Mutational analysis of a minibinder designed against CutA

The target is the divalent-cation tolerance protein CutA from Opitutae.

Target sequence: MSKLMVGWTTVANEDDADKLARNLLNHKLAACVQVDPPIRSYYNWEGTMHCDTEYRLKIKFVTKDEAHLMEWLKKHHPYTIPQWYAMEASTLPAYLKWAIETTER

Starting minibinder sequence: GEEERRELREAFERHADAMLEKLRRAGLTEPYDELRRFKEEGLRIEDPAAFTRRAMSLDVLIRPYNKAIAAQ

This is the structural model for those sequences.
């Protein structure tokens, strides 16, 4: 039985966030995608501290789709090496049923 | 593996080309030339670890380029 998964990624602009969210839903790779308000990402890269504006996506999907989603993101994410985190989440049974059904192809 | 390295190189080239097109349409000539040279130099890197760092540098560069385009 598939379980609910939550994943996170970031993109550099609002248009890319919108396009990614719409495409994930249209390809039935996600049950729901939330786009956060702009965030500041702080990191050191090649000796320089960066502070960039990014847009974070929270992606709800199901375990049956994880391999396909990861392959799709590799091909379609606007970053070449994107940040990606995913973890299993407990949820209400009705929500899980909906998530499975809405991602059936 | 070899397939993973091939896929990373393809993604690097694809994303660099997409940003080059955006810069061209925005008329941002100096950033366009900078990215074009960055891409060409990057594609000549043979060491896999060095190429991965180059690909990550592209993702870093894309952010200020997107900001400059939005300012147009």
């Amino acid at each position: 039985m598939s379980k609910l998964m939550v994943g996170w990624t970031t993109v550099a602009n609002e248009d890319d966030a919108d396009k990614l969210a719409r495409n994930l839903l249209n390809h039935k790779l996600a049950a729901c995608v939330q786009v956060d308000p702009p965030i500041r990402s702080y990191y050191n890269w090649e000796g320089t501290m960066h502070c960039d504006t990014e847009y974070r996506l929270k992606i709800k999907f199901v375990t049956k789709d994880e391999a396909h989603l990861m392959e799709w993101l590799k091909k379609h994410h606007p970053y070449t090496i994107p940040q990606w985190y995913a973890m299993e989440a407990s949820t209400l049974p009705a929500y899980l049923k909906w998530a499975i059904e809405t991602t059936e192809r | 593996g070899e397939e993973e390295r091939r896929e990373l190189r393809e993604a690097f080239e694809r994303h660099a080309d997409a940003m080059l097109e955006k810069l061209r349409r925005a008329g941002l000539t100096e950033p366009y030339d900078e990215l074009r040279r960055f891409k060409e130099e990057g594609l000549r890197i043979e060491d896999p670890a060095a190429f991965t760092r180059r690909a990550m540098s592209l993702d870093v560069l894309i952010r200020p380029y997107n900001k400059a385009i939005a300012a147009q």

Every structure and binding outcome described here comes from computation, not from experiment.

The first mutant, p.Val60Tyr in helix 3 of the binder, is predicted to bind more weakly than the starting design. Tyrosine puts a large aromatic ring in place of a compact aliphatic group, but neither sequence can be placed reliably on the target, so no contacts explain the difference. The starting design remains the parent sequence.

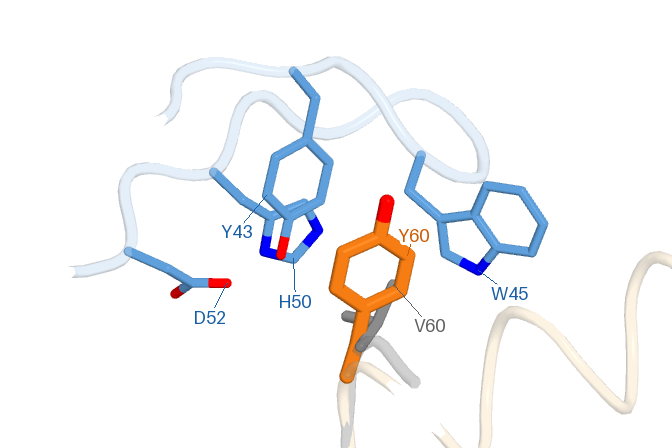
The p.Val60Tyr site with target Tyr43, Trp45, His50 and Asp52, showing the old side chain in gray, the new one in orange and target residues in blue. These views use one predicted model apiece and draw its polar contacts as dashes; the text goes by what most predictions agree on, which may be fewer bonds.

With p.Asn66Ser, further along helix 3, predicted affinity rises. The binder now takes up a defined position, with Ser66 resting against target loop residues Ala12 and Asn13 and hydrogen bonding to the latter. A short hydroxyl side chain may fit this loop more easily than an amide, although Asn66 has no dependable contacts for comparison. This mutant becomes the parent sequence.

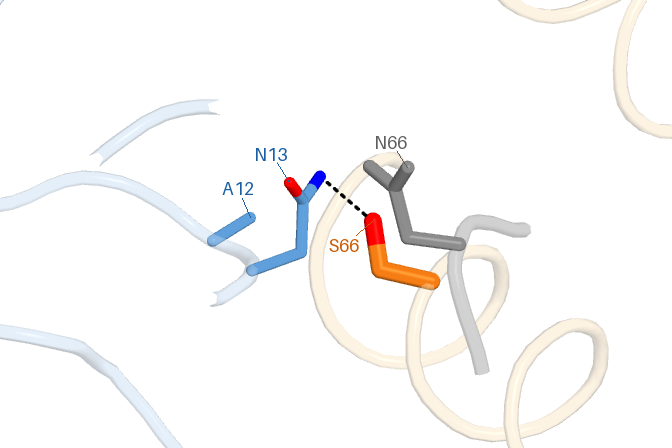
The p.Asn66Ser mutation beside target Ala12 and Asn13.

Combining p.Glu7Arg in helix 1 with p.Asp59Glu in helix 3 gives a far poorer predicted binder, which is discarded. In the parent sequence, Glu7 forms a salt bridge with target Lys74, while Asp59 lies against target Tyr79 and Thr80 and hydrogen bonds to the backbone of Thr80 and Ile81. The mutant has no reliable placement. Arginine could repel the lysine, and the longer glutamate could overshoot the backbone, but their effects cannot be separated.

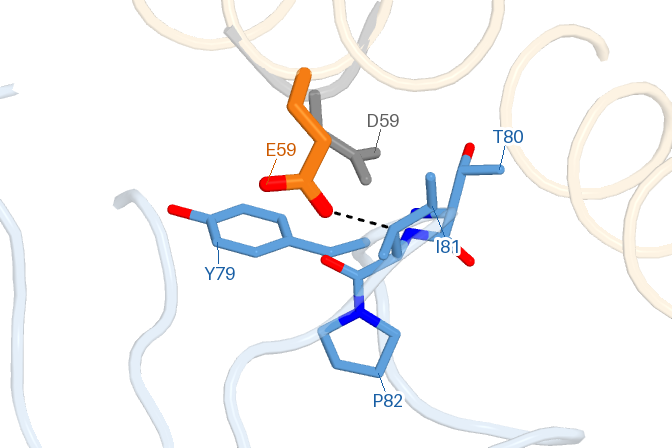
The p.Asp59Glu mutation with target Tyr79, Thr80, Ile81 and Pro82.

The helix 3 charge reversal p.Arg53Glu leaves predicted affinity about the same. Both side chains only graze target Trp45, which suggests that charge matters little here. A hydrogen bond appears between binder Ser57 and target Glu46 without evident benefit, and the parent sequence keeps Arg53.

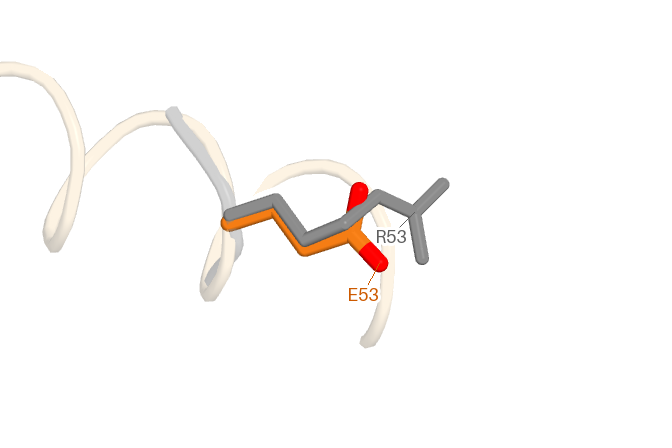
The p.Arg53Glu site, with no target residue near enough to be drawn.

When p.Ala11Gly and p.Phe12His are introduced together in helix 1, predicted affinity falls sharply. Each original residue makes only glancing contact with target Thr80, yet the mutant no longer settles into a defined complex. The cause may lie within the binder, since glycine tends to destabilize helices and histidine is less hydrophobic than phenylalanine. Neither mutation is retained.

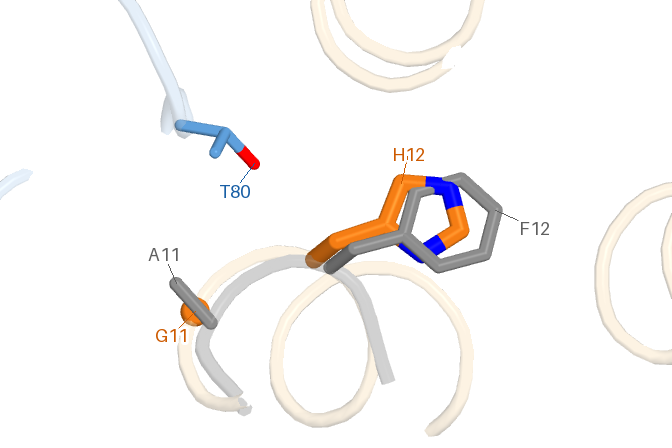
The p.Phe12His and p.Ala11Gly mutations near target Thr80.

The helix 1 mutant p.His15Asn is predicted to bind far more tightly. Binder His15 lies against target Pro78, Tyr79 and Thr80, hydrogen bonding to Thr80 and to the backbone of His77. Asn15 keeps those bonds and the Pro78 contact, and adds bonds to the backbone of Pro78 and Tyr79. Binder Arg14 also gains contact with target Lys75 and a hydrogen bond to the Lys74 backbone. A compact amide, able both to donate and to accept hydrogen bonds, appears well matched to this loop's exposed main chain. The mutation joins Ser66 in the parent sequence.

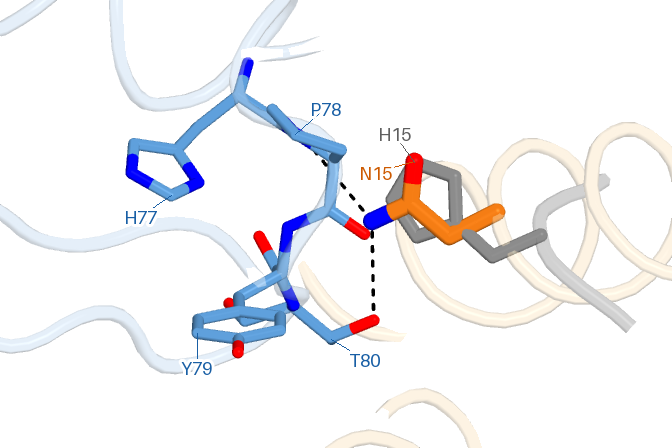
The p.His15Asn mutation with target His77, Pro78, Tyr79 and Thr80.

A mutant carrying p.Ser57Pro and p.Asp59Ser is much less likely to bind, by the model, and is set aside. In the parent sequence, Ser57 hydrogen bonds to target Trp45 and Asp59 to the backbone of target Thr80 and Ile81, whereas the mutant yields no trustworthy complex. Proline may distort helix 3, and serine lacks the carboxylate that holds the loop, so either could be responsible.

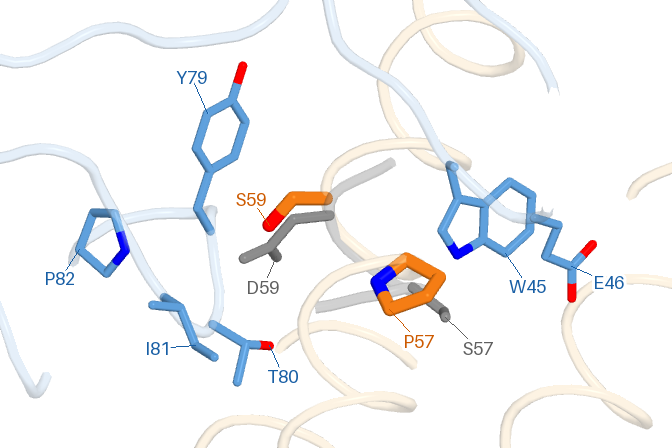
The p.Asp59Ser and p.Ser57Pro mutations with target Trp45, Glu46 and Tyr79 to Pro82.

On its own, p.Phe12Leu makes predicted affinity much lower. Binder Phe12 only brushes target Thr80, so direct contacts do not explain why the mutant loses its defined position. Leucine is hydrophobic and favors helices, which suggests that the size or shape of the phenyl ring matters, perhaps in supporting the binder's fold. That reading also fits the earlier mutant containing His12. Phe12 stays.

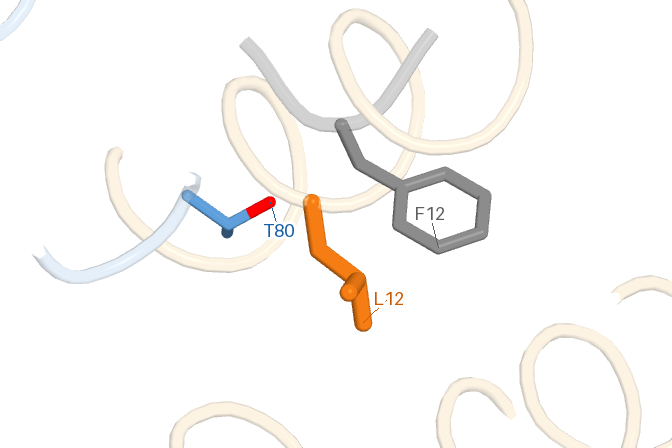
The p.Phe12Leu mutation near target Thr80.

Predicted affinity is essentially unchanged by p.Ala11Val. Binder Ala11 scarcely reaches target Lys74 and Thr80, whereas the larger valine sits against Thr80. However, binder Leu8 loses its contact with target Ile81, and binder Arg14 loses its interactions with target Lys74 and Lys75. The gain and losses plausibly cancel, and the mutation is not adopted.

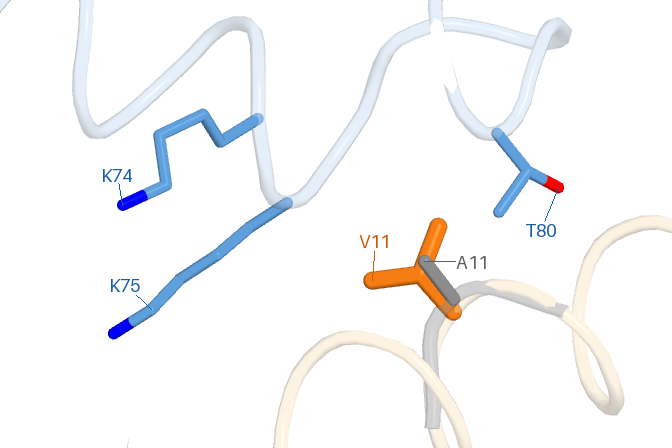
The p.Ala11Val mutation with target Lys74, Lys75 and Thr80.

The mutant with p.Asn15Gln and p.Arg53Lys is predicted to bind far more weakly and is dropped. Binder Gln15 lies along target Pro78 to Thr80 but, of the hydrogen bonds made by asparagine, keeps only that to the Pro78 backbone. Binder Lys53 gains a salt bridge with target Glu46. Elsewhere, binder Ala55 and Asp59 form new hydrogen bonds to target Thr80, while binder Arg14, Ala55 and Arg63 lose other interactions. The extra methylene of glutamine may misalign the amide, though this pair alone cannot establish that.

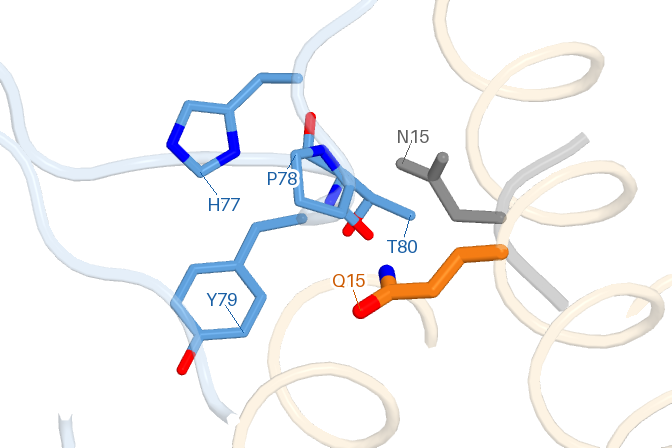
The p.Asn15Gln mutation with target His77, Pro78, Tyr79 and Thr80.

Pairing p.Met56Ile with p.Asp59Glu in helix 3 causes predicted affinity to fall steeply. In the parent sequence, Met56 makes hydrophobic contact with target Trp45 and Ile81, close to where Asp59 holds the loop backbone. The mutant cannot be positioned with confidence, and neither mutation is kept. Both mutants containing Glu59 fare badly, consistent with a need for the shorter aspartate, but the branched isoleucine could also be at fault.

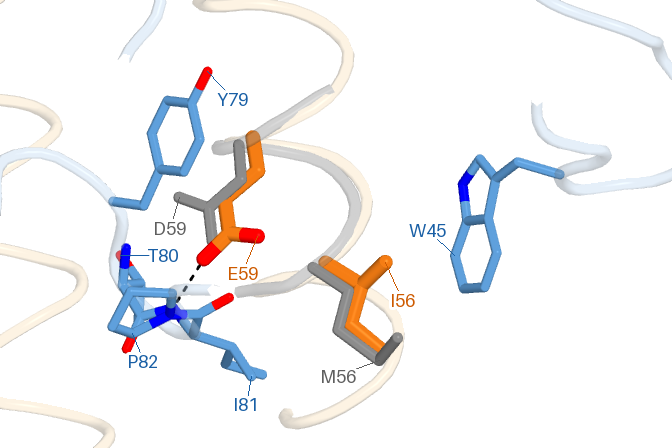
The p.Asp59Glu and p.Met56Ile mutations with target Trp45 and Tyr79 to Pro82.

Tested alone, p.Arg53Lys gives neither a better nor a poorer predicted binder, and Arg53 is retained. Where arginine only skims target Trp45, lysine lies against Trp45 and Glu46 and forms a salt bridge with the latter, while binder Arg63 loses contact with target Ala12. This neutral result points to p.Asn15Gln as the likely cause of the large decline when the two are combined.

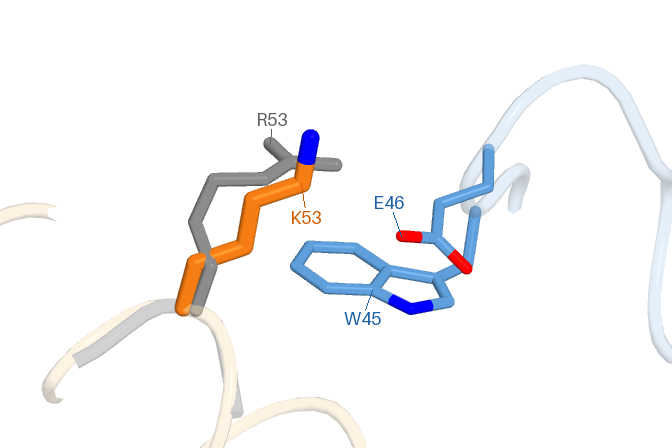
The p.Arg53Lys mutation with target Trp45 and Glu46.

The helix 1 mutant p.Lys22Arg is predicted to bind about as tightly as the parent sequence. Both side chains form a salt bridge with target Asp16, and arginine adds a hydrogen bond to target Asn13. The shared positive charge seems to be sufficient, and the mutation is not carried forward.

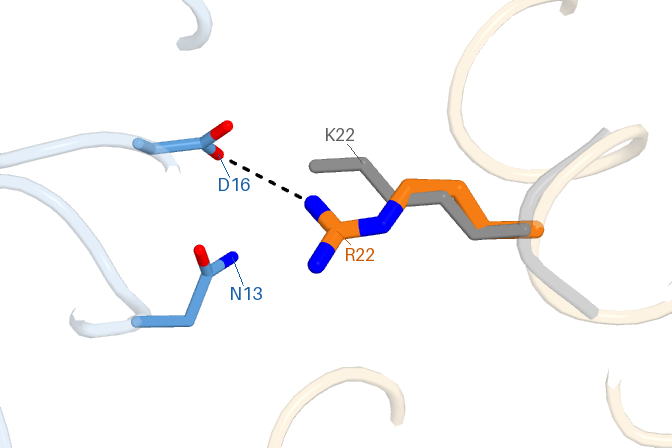
The p.Lys22Arg mutation with target Asn13 and Asp16.

When p.Lys22Arg is accompanied by p.Val60Pro, predicted affinity is far lower, and the parent sequence stands. Binder Lys22 ordinarily pairs with target Asp16 and binder Val60 nestles against target Tyr43 and Trp45, but no dependable complex emerges for the mutant. Because Arg22 alone is tolerated, proline is the probable cause, perhaps by disrupting helix 3. Together with the earlier tyrosine mutant, this suggests that position 60 suits a compact hydrophobic residue that leaves the helix intact.

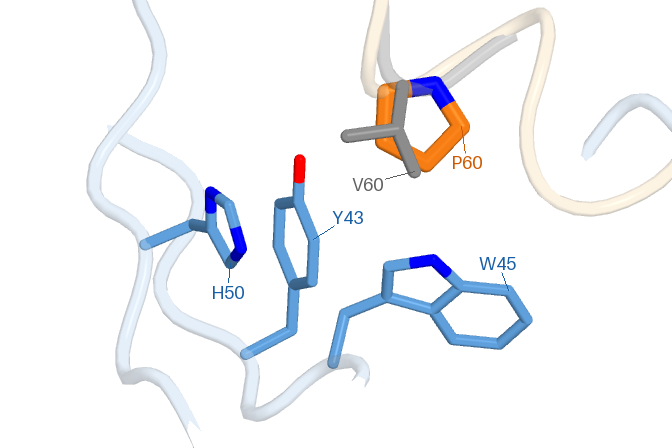
The p.Val60Pro mutation with target Tyr43, Trp45 and His50.

The helix 3 mutations p.Ser57Gly and p.Pro64Lys together give a better predicted binder, and both enter the parent sequence. Gly57 gives up serine's hydrogen bond to target Trp45 and retains only marginal contact, while neither residue at binder position 64 engages the target consistently. Binder Arg63 also loses a hydrogen bond to target Tyr79, and binder Ser66 sits less closely against target Asn13. The contacts therefore do not explain the gain. Removing a proline may regularize the helix, but neither mutation is tested alone.

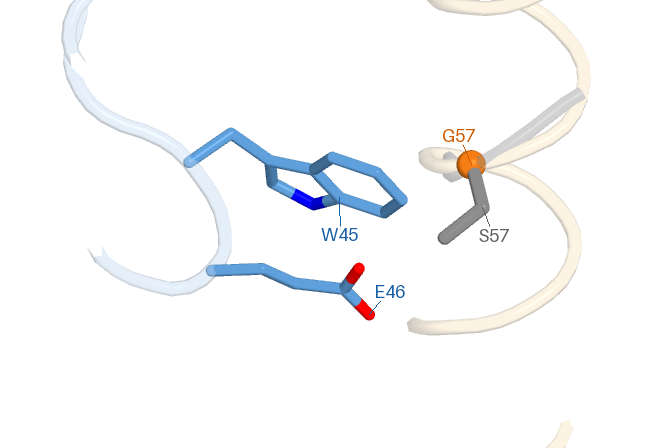
The p.Ser57Gly mutation with target Trp45 and Glu46.

With p.Phe12Leu and p.Asn15Tyr, the design is far less likely to bind, by the model, and is rejected. Its placement becomes uncertain, leaving no evidence of the light contact between binder Phe12 and target Thr80 or of the hydrogen bonds from binder Asn15 to target His77 through Thr80. Tyrosine is probably too bulky to reproduce those bonds, but p.Phe12Leu is already very damaging alone, so the share due to tyrosine is unknown.

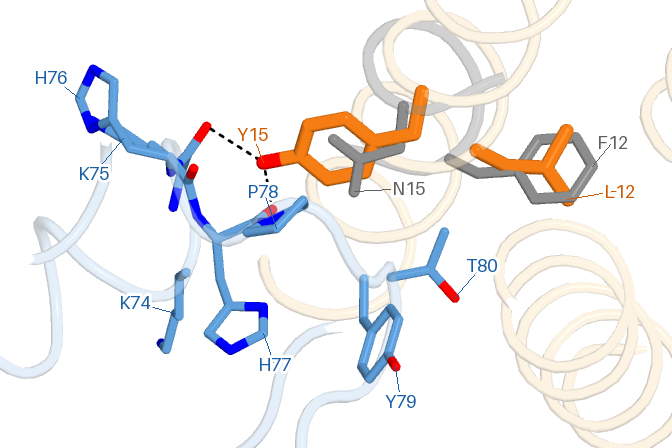
The p.Asn15Tyr and p.Phe12Leu mutations with target Lys74 to Thr80.

The best design overall carries p.His15Asn, p.Ser57Gly, p.Pro64Lys and p.Asn66Ser. It is predicted to bind far more tightly than the starting design, and its interface is modelled with confidence.

Final sequence: GEEERRELREAFERNADAMLEKLRRAGLTEPYDELRRFKEEGLRIEDPAAFTRRAMGLDVLIRKYSKAIAAQ

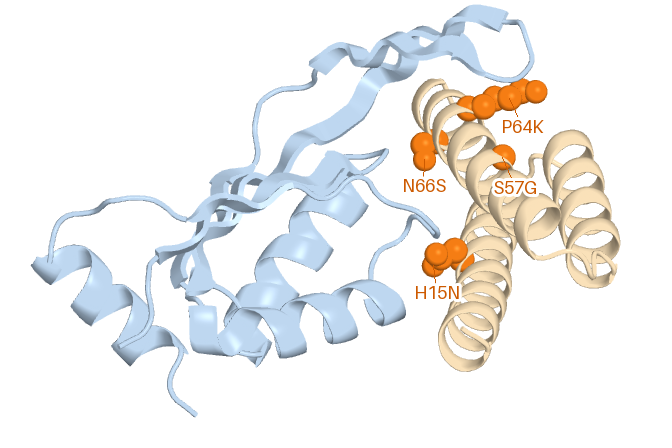
The whole final complex, with the target in pale blue, the binder in pale orange and side chains that differ from the start as orange spheres.

The predictions favor a binder that holds the target loop from His77 to Ile81 with short polar side chains able to hydrogen bond to its backbone. Binder Asn15 is the clearest case, and Asp59 appears to act similarly, although it is only ever changed alongside another residue. Binder Leu8, Ala55, Met56 and Ile62 provide nonpolar contact around this loop, and a compact hydrophobic residue at position 60 meets target Tyr43 and Trp45. The small, polar Ser66 is favored beside target Ala12 and Asn13. Complementary charges complete the modelled interface, pairing binder Glu7 with target Lys74, binder Lys22 with target Asp16, and binder Arg63 with target Asp52 and Glu54.

Within the binder, the predictions disfavor side chains larger than asparagine at position 15, replacement of Phe12, tyrosine or proline at position 60 and, less certainly, replacement of Asp59 or proline elsewhere in helix 3. Additional contacts at positions 11, 22 and 53 are tolerated but bring no clear gain in predicted affinity.